# Antibody substitutions at the KhpA interface

The target is the RNA-binding protein KhpA from Staphylococcaceae: MEKLIQTIIVPLVDYPENINISKDEQDSSITFSIDVHEEDVGRIIGKKGRMIKAIRTIVSGSMNEHGKKVFVEVN

The starting antibody Fv, with each chain numbered sequentially, is: VH: EVQLVQSGAEVKKPGESLKISCKGSGYTFTRHFIGWVRQMPGKGLEWMGIIYPKYSITRYSPSFQGQVTISADKSITTAYLQWSSLKASDTAMYYCARGEDYDILRYWGQGTLVTVSS VL: DIVMTQTPLSSPVTLGQPASISCRSSQSLPLLADNYYLSWLQQRPGQPPRLLIYDSNDRASGVPDRFSGSGAGTDFTLKISRVEAEDVGVYYCMQQLEDPNTFGGGTKVEIK

The predicted pose of the binder on its target:
């Protein structure tokens, strides 16, 4: 999953070498934390916040079989 | 436990400046957005904007852009809402809230009542 | 901006009876992988708002199971299966599809 998130984000950013994706798995939820260069945070959030929600949607759809709620955060 | 503690009530005159605060504790302050919400007397809730404290990146509702300044001091885990020149129409309760998953407002401050009258 | 319309404005309810609150959005809040982009908040008298429901039907931690959310697209509902005295307050829906997030006008639940 982390590799899928990285694949989605790489074309969106100016500093792909600064991408760091971590996972925190709890009993009822999984949180993916996205760390990018300061200048790329706005690209990850996107216009009207729609990009980060699109990322959450793609990640949630890919993990539907796990039965856990998926959250996506920017560090 | 996550807590957001806001500064106390303010009574001000039109034209005065004001900076109110929201101190976060019980979590890593730089990892979550802080939003500000206005509630005018007897009215509903209005989203004012958010800040990402790690880099002080702000996003404002168009209705509040240029009307207020949202800022943060990560060294003391505190977010701020600031007016350079208050108007009587700024009289309201102001809440800070911590975002989860960007903008799910899971944790709320107790509110700061701002009264602006001549 | 997405306009959120709540009905009713006031819902007086007999203690122990159900309550139902409606929220309609001016734009579709589509279901995509369990993401409905709609939250419900409770504001008890004299208190800050409290998150009850996110993603239309997911209860926040500590919220009793008598609260349930449903709906999709433009039409969403919050139900309280048995109203208790502590449920008195104003309930708001909030869309999270895009910035600025916008709230419904609120529905006051009170015991008659």
């Amino acid at each position: 999953m982390e590799k899928l998130i990285q694949t989605i984000i790489v074309p969106l950013v100016d500093y792909p070498e600064n991408i760091n994706i971590s996972k925190d798995e709890q009993d009822s939820s999984i949180t993916f934390s996205i760390d990018v260069h300061e200048e790329d945070v706005g690209r990850i959030i996107g216009k009207k916040g729609r990009m980060i929600k699109a990322i959450r949607t793609i990640v949630s759809g890919s993990m539907n079989e796990h039965g856990k709620k998926v959250f996506v955060e920017v560090n | 436990e996550v807590q957001l503690v806001q500064s106390g009530a303010e009574v001000k005159k039109p034209g005065e400046s004001l900076k109110i605060s929201c101190k976060g504790s019980g979590y890593t302050f730089t990892r979550h957005f802080i939003g500000w919400v206005r509630q005018m007397p007897g009215k509903g809730l209005e989203w004012m904007g958010i800040i990402y404290p790690k880099y002080s990146i702000t996003r404002y509702s168009p209705s509040f852009q240029g009307q207020v300044t949202i800022s943060a001091d990560k060294s003391i885990t505190t977010a701020y809402l600031q007016w350079s020149s208050l108007k009587a129409s700024d009289t309201a309760m102001y809440y800070c809230a911590r975002g989860e998953d960007y903008d799910i407002l899971r944790y709320w401050g107790q509110g700061t009542l701002v009264t602006v009258s001549s | 901006d997405i306009v959120m319309t709540q009905t009713p404005l006031s819902s007086p309810v007999t203690l122990g009876q159900p309550a139902s609150i409606s929220c309609r959005s001016s734009q579709s809040l589509p279901l995509l992988a369990d993401n409905y982009y709609l939250s419900w908040l409770q504001q008890r008298p004299g208190q800050p708002p409290r998150l009850l429901i996110y993603d239309s039907n997911d209860r926040a931690s500590g919220v009793p199971d008598r609260f349930s959310g449903s709906g999709a697209g433009t039409d969403f509902t919050l139900k309280i299966s048995r109203v208790e005295a502590e449920d008195v307050g104003v309930y708001y829906c909030m869309q999270q599809l895009e910035d600025p997030n916008t709230f419904g006008g609120g529905t006051k639940v009170e015991i008659k």

All structures and binding effects described here come from prediction, not measurement.

## Heavy-chain CDR-H2 and nearby loops

Heavy-chain K54 forms a salt bridge with target D35 and hydrogen-bonds to the backbone of target N75. With K54H, does the antibody bind less well than the starting template?

Yes, predicted binding weakens. The mutant cannot be placed reliably on KhpA, but histidine, shorter and mostly uncharged, probably cannot keep the salt bridge.

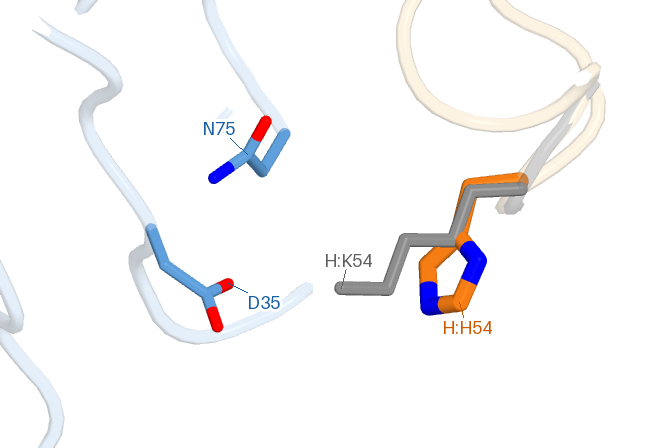
Heavy-chain K54H is overlaid on the template near target D35 and N75, with the old side chain gray, the new orange and target residues blue. Only one of the repeated predictions is pictured each time, with dashes for its possible hydrogen bonds; the text goes by what most predictions agree on, which may be fewer bonds.

Heavy-chain I57 rests on target V41, and heavy-chain Y102 on target I45, G49, I52 and K53. Would you expect I57L+Y102D to help engagement?

No, it is predicted to hinder it. The new contacts are uncertain, though aspartate seems a poor substitute for a ring covering isoleucines.

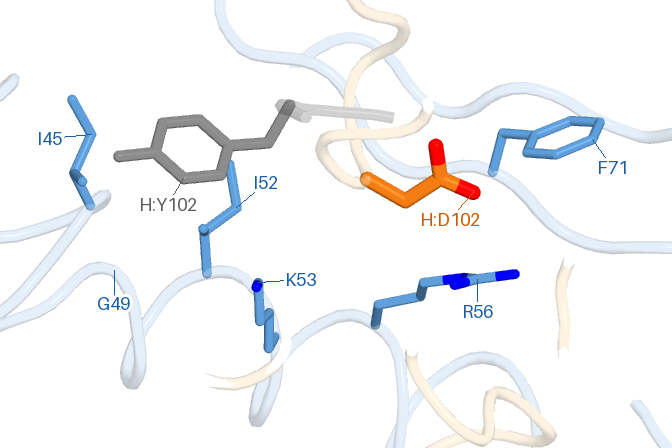
Heavy-chain Y102D is overlaid on the template near target I45, G49, I52 and K53.

Heavy-chain K54 pairs with target D35, while light-chain L97 leans against target R50. Would K54N+L97Y boost affinity?

No, computed affinity falls. No dependable structure emerges; losing the lysine's charge may matter, but either substitution could be responsible.

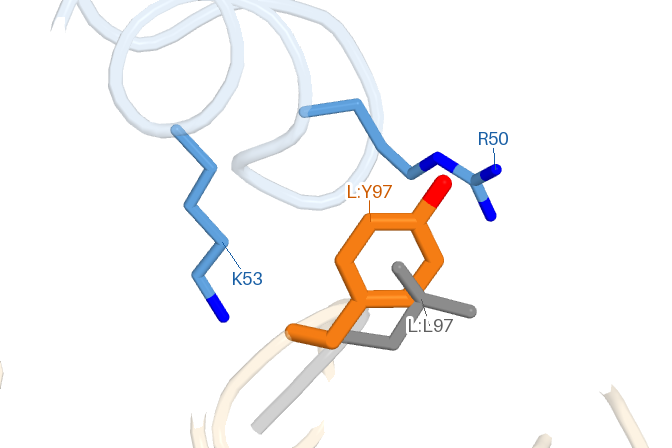
Light-chain L97Y is superimposed on the template beside target R50 and K53.

Does heavy-chain K54R+Y102F, altering the partners of target D35 and the target's I45 patch, push affinity up or down?

Down, by prediction, with the binding geometry unresolved. Charge and aromatic ring both survive, so lysine's shape or tyrosine's hydroxyl may matter.

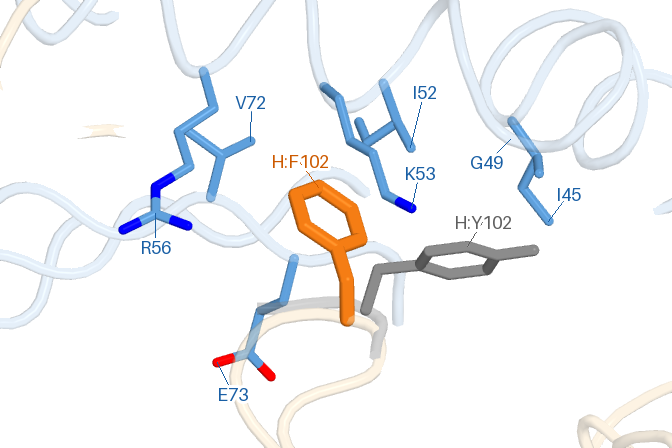
Heavy-chain Y102F is shown with target I45, G49, I52 and K53.

Heavy-chain I57 touches target V41, while heavy-chain R59 lies against target I45 and hydrogen-bonds to the G46 backbone. Is it true that I57V+R59N binds less well than the template?

Yes, modelled binding is weaker. Placement is uncertain, but the shorter side chains may not reach their partners.

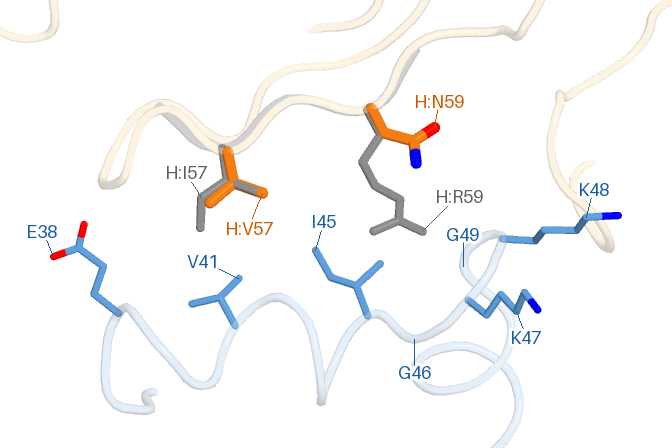
Heavy-chain I57V+R59N is overlaid on the template near target V41, I45 and G46.

Should heavy-chain K54Y+R59Y help, given that the original residues contact target D35, N75, I45 and G46?

No, it is expected to hinder binding. The model settles on no clear arrangement; tyrosines may fail to reproduce the polar contacts of these flexible, positive side chains.

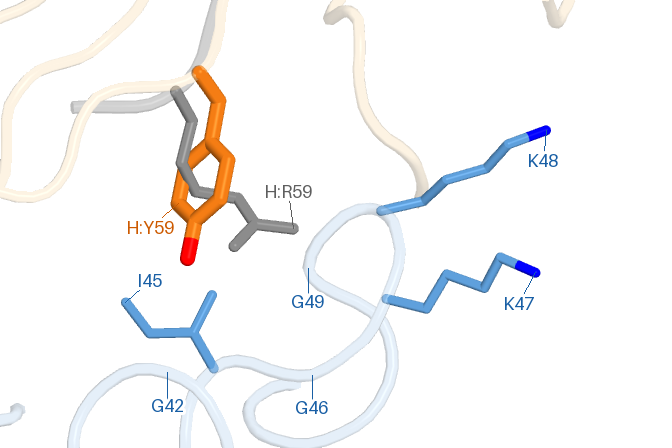
Heavy-chain R59Y is superimposed on the template near target G42, I45 and G46.

## CDR-H3 and the surrounding loops

Heavy-chain D101 pairs with target R56, touches F71 and hydrogen-bonds to the V72 backbone. Light-chain D58 pairs with target K69. Would D101Y+D58G raise affinity?

No, predicted affinity stays about level, and the starting design remains the template. Heavy-chain Y101 lies against target T31 and F71, light-chain G58 makes no lasting contact, and light-chain Y54 leaves F71. The new packing may offset the lost salt bridges.

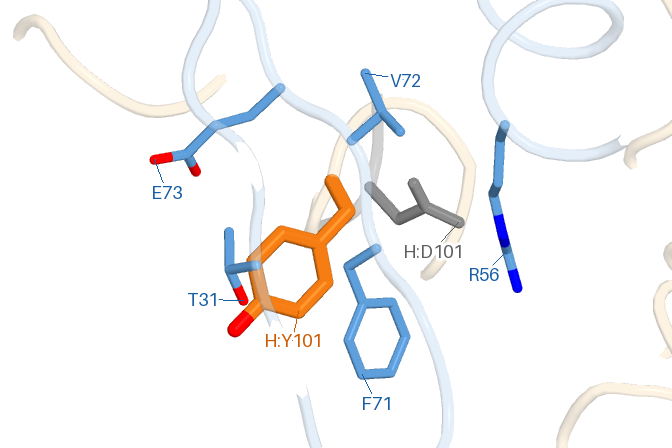
Heavy-chain D101Y is shown with target T31, R56 and F71.

Light-chain Q96 hydrogen-bonds through its backbone to target K53. Which way does Q96N move affinity?

Up, in the prediction, and this mutant becomes the template. Light-chain N96 keeps that bond, heavy-chain D101 gains its own backbone bond to target K53, and light-chain E98 loses its salt bridge to target K48. The shorter side chain may let the loops settle around K53, though its own contacts do not explain the gain.

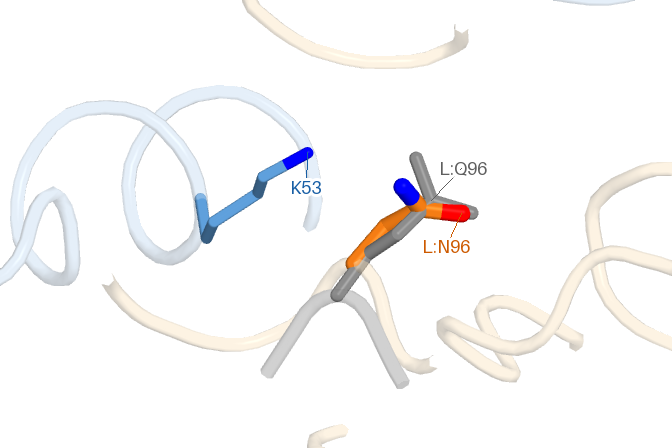
Light-chain Q96N is shown beside target K53.

Heavy-chain D101 now pairs with target R56, touches F71 and hydrogen-bonds with K53, V72 and E73. Light-chain N35 only grazes target R56, T57 and S60. Does D101V+N35S weaken binding?

No, predicted binding is far stronger, and both substitutions enter the template. Heavy-chain V101 nestles against target R56 and F71 without the polar bonds, and light-chain S35 brushes target K69. Light-chain L32 shifts from target T57 to R56, while heavy-chain K54 loses its bond to target N75. An uncharged residue may sit better near the target's acidic E73, but the serine could also contribute.

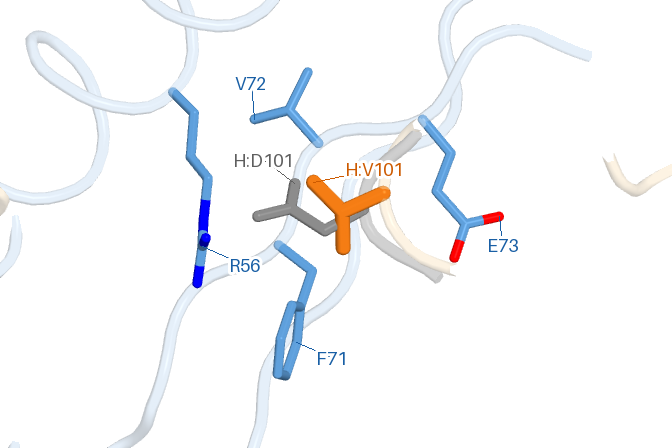
Heavy-chain D101V is shown with target R56, F71, V72 and E73.

Heavy-chain K54 now only skims target D35 and N75, and heavy-chain I104 scarcely reaches target R56. Would you expect K54N+I104E to help?

No, computed binding is far weaker, with no trustworthy complex. Such faint contacts explain little, though a charge at heavy-chain 104 might disturb the loop.

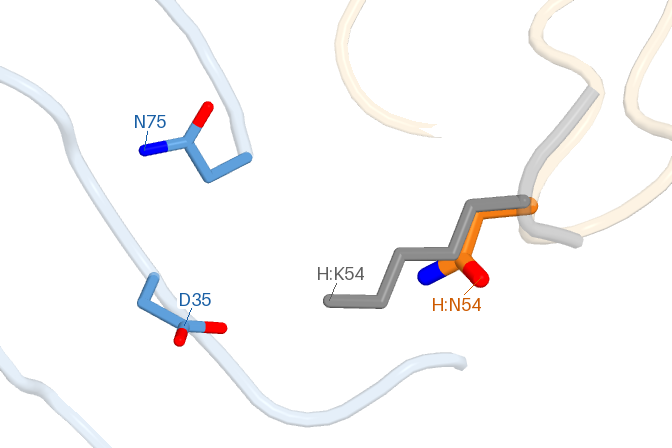
Heavy-chain K54N is overlaid on the template near target D35 and N75.

Heavy-chain Y52 touches target N75 and hydrogen-bonds to its backbone, while heavy-chain V101 meets target R56 and F71. Would Y52F+V101Q boost affinity?

Yes, predicted affinity rises, and the template takes both substitutions. Heavy-chain F52 rests on target V74 and N75. Heavy-chain Q101 still touches target F71, and hydrogen-bonds through its backbone to K53 and E73 and through its side chain to E73 and the V72 backbone. Glutamine plausibly restores aspartate's hydrogen bonding without its charge, although the phenylalanine's share cannot be separated.

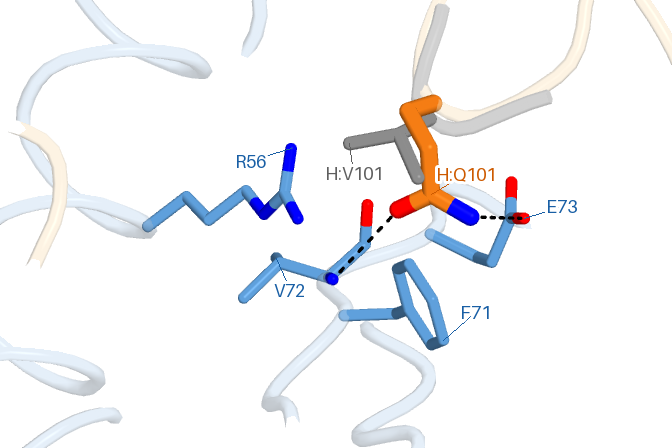
Heavy-chain V101Q is shown with target R56, F71, V72 and E73.

## Light-chain contacts and the target's basic residues

Light-chain Y54, in the framework, touches target F71. Light-chain E98 lies against target K48 and forms a salt bridge with R50. Does Y54Q+E98K send affinity up or down?

Sharply down, the model predicts, leaving the new contacts undetermined. Lysine probably repels the target's K48 and R50, and losing the aromatic ring may add to the cost.

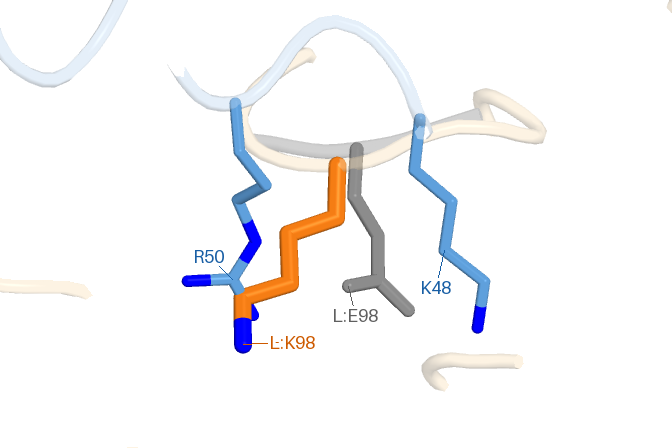
Light-chain E98K is superimposed on the template beside target K48 and R50.

Heavy-chain Y102 covers target I45, G49 and I52, and light-chain L32 meets target R56. Does Y102E+L32E bind less well than the template?

Yes, far less well in the prediction, with no reliable placement. Any attraction to target R56 seems outweighed by putting charges where nonpolar surfaces met.

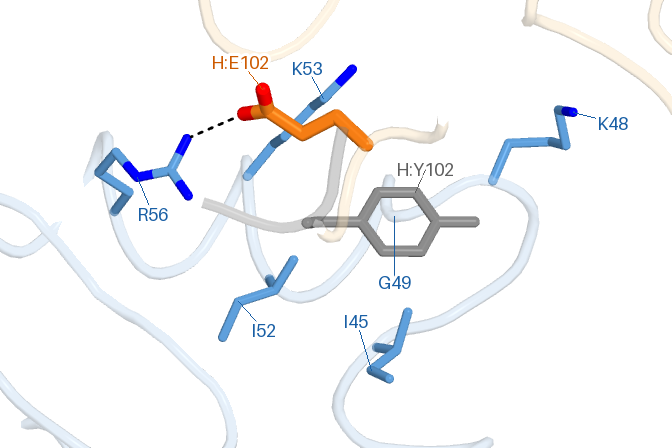
Heavy-chain Y102E is shown with target I45, G49 and I52.

Light-chain Y37 lies on target K53 and hydrogen-bonds to its backbone and to T57. Light-chain D99 touches target K48, bonding backbone to backbone. Should Y37R+D99S aid engagement?

No, it is predicted to hinder it greatly. The geometry is unclear, but serine could keep a backbone bond, so arginine beside the target's positive K53 is the likelier problem.

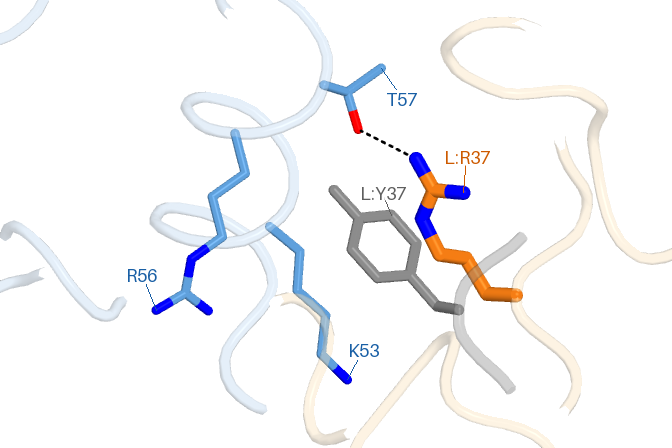
Light-chain Y37R is shown with target K53, R56 and T57.

Heavy-chain D103 forms a salt bridge with target K53, and light-chain L97 touches target R50. Would D103G+L97H increase affinity?

No, computed affinity drops. Heavy-chain G103 has no stable partner, and light-chain H97 trades target R50 for a backbone bond to K53. Among other shifts, heavy-chain Q101 loses its bond to K53, and heavy-chain F52 replaces F33 against target I45. The missing salt bridge may outweigh the one regained between light-chain E98 and target K48.

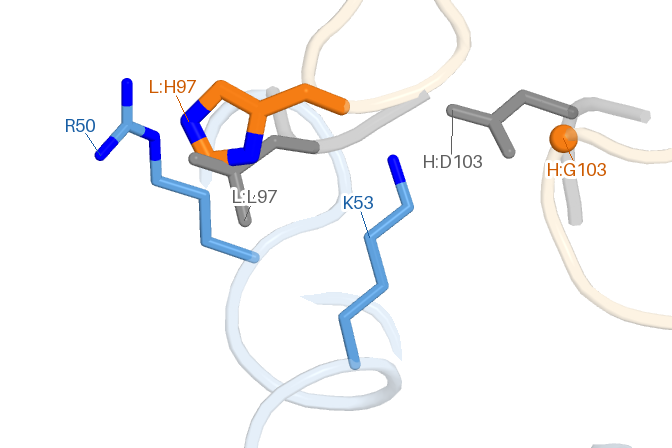
Heavy-chain D103G and light-chain L97H are shown with target R50 and K53.

Light-chain E98 and D99 both touch target K48, and E98 pairs with target R50. Which way does E98W+D99E push affinity?

Down, as modelled. Light-chain E99 preserves the aspartate's contacts, while W98 touches target R50 without a salt bridge, a plausible cause. Heavy-chain R59, Q101 and Y102 also lose contacts with target G42, K53 and G49, respectively.

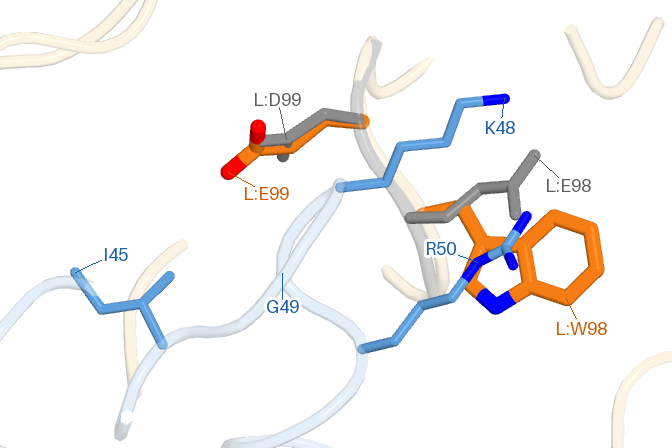
Light-chain E98W+D99E is shown with target K48 and R50.

## The heavy chain and the target's nonpolar patch

Heavy-chain K54 grazes target D35 and N75, while heavy-chain Y102 spans target I45, G49 and I52. Is it true that K54M+Y102V weakens binding?

Yes, predicted binding is far weaker. No convincing complex results, but valine may be too small for this patch, and losing the lysine may also count.

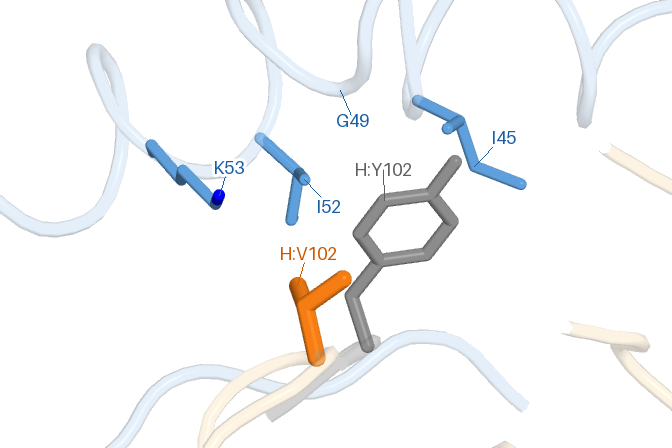
Heavy-chain Y102V is shown with target I45, G49, I52 and K53.

## The whole interface

The best design combines heavy-chain Y52F+D101Q with light-chain N35S+Q96N. It has a confidently modelled interface and is predicted to bind far better than the start: VH: EVQLVQSGAEVKKPGESLKISCKGSGYTFTRHFIGWVRQMPGKGLEWMGIIFPKYSITRYSPSFQGQVTISADKSITTAYLQWSSLKASDTAMYYCARGEQYDILRYWGQGTLVTVSS VL: DIVMTQTPLSSPVTLGQPASISCRSSQSLPLLADSYYLSWLQQRPGQPPRLLIYDSNDRASGVPDRFSGSGAGTDFTLKISRVEAEDVGVYYCMQNLEDPNTFGGGTKVEIK

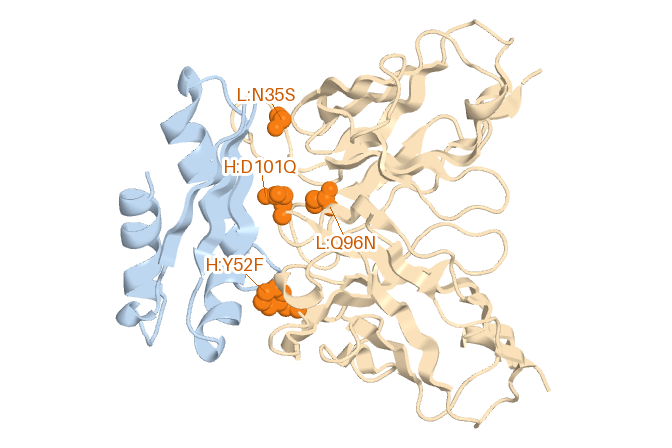
The final complex shows KhpA in pale blue and the antibody in pale orange, with side chains that differ from the start as orange spheres.

What does KhpA want from a binder?

On the heavy chain, the predictions favor tyrosine at 102 over target I45 and I52, and an uncharged hydrogen-bonding residue, glutamine, at 101 beside target V72 and E73. Heavy-chain F33, F52, Y55 and I57 supply packing, while R59 bonds to the target's backbone. On the light chain, they favor asparagine over glutamine at 96, with Y37 against target K53 and T57, and L32, Y54 and L97 retained for packing.

Acidic side chains meet the target's basic ones: heavy-chain D103 at K53, light-chain E98 at R50, and light-chain D55 and D58 around K69. Not every salt bridge is needed, as heavy-chain 101 shows.

The predictions disfavor acidic or small residues at heavy-chain 102, positive charges at light-chain 37 and 98, and replacing heavy-chain K54, despite its faint final contacts. Most of these preferences rest on paired substitutions, so each position's share remains an inference.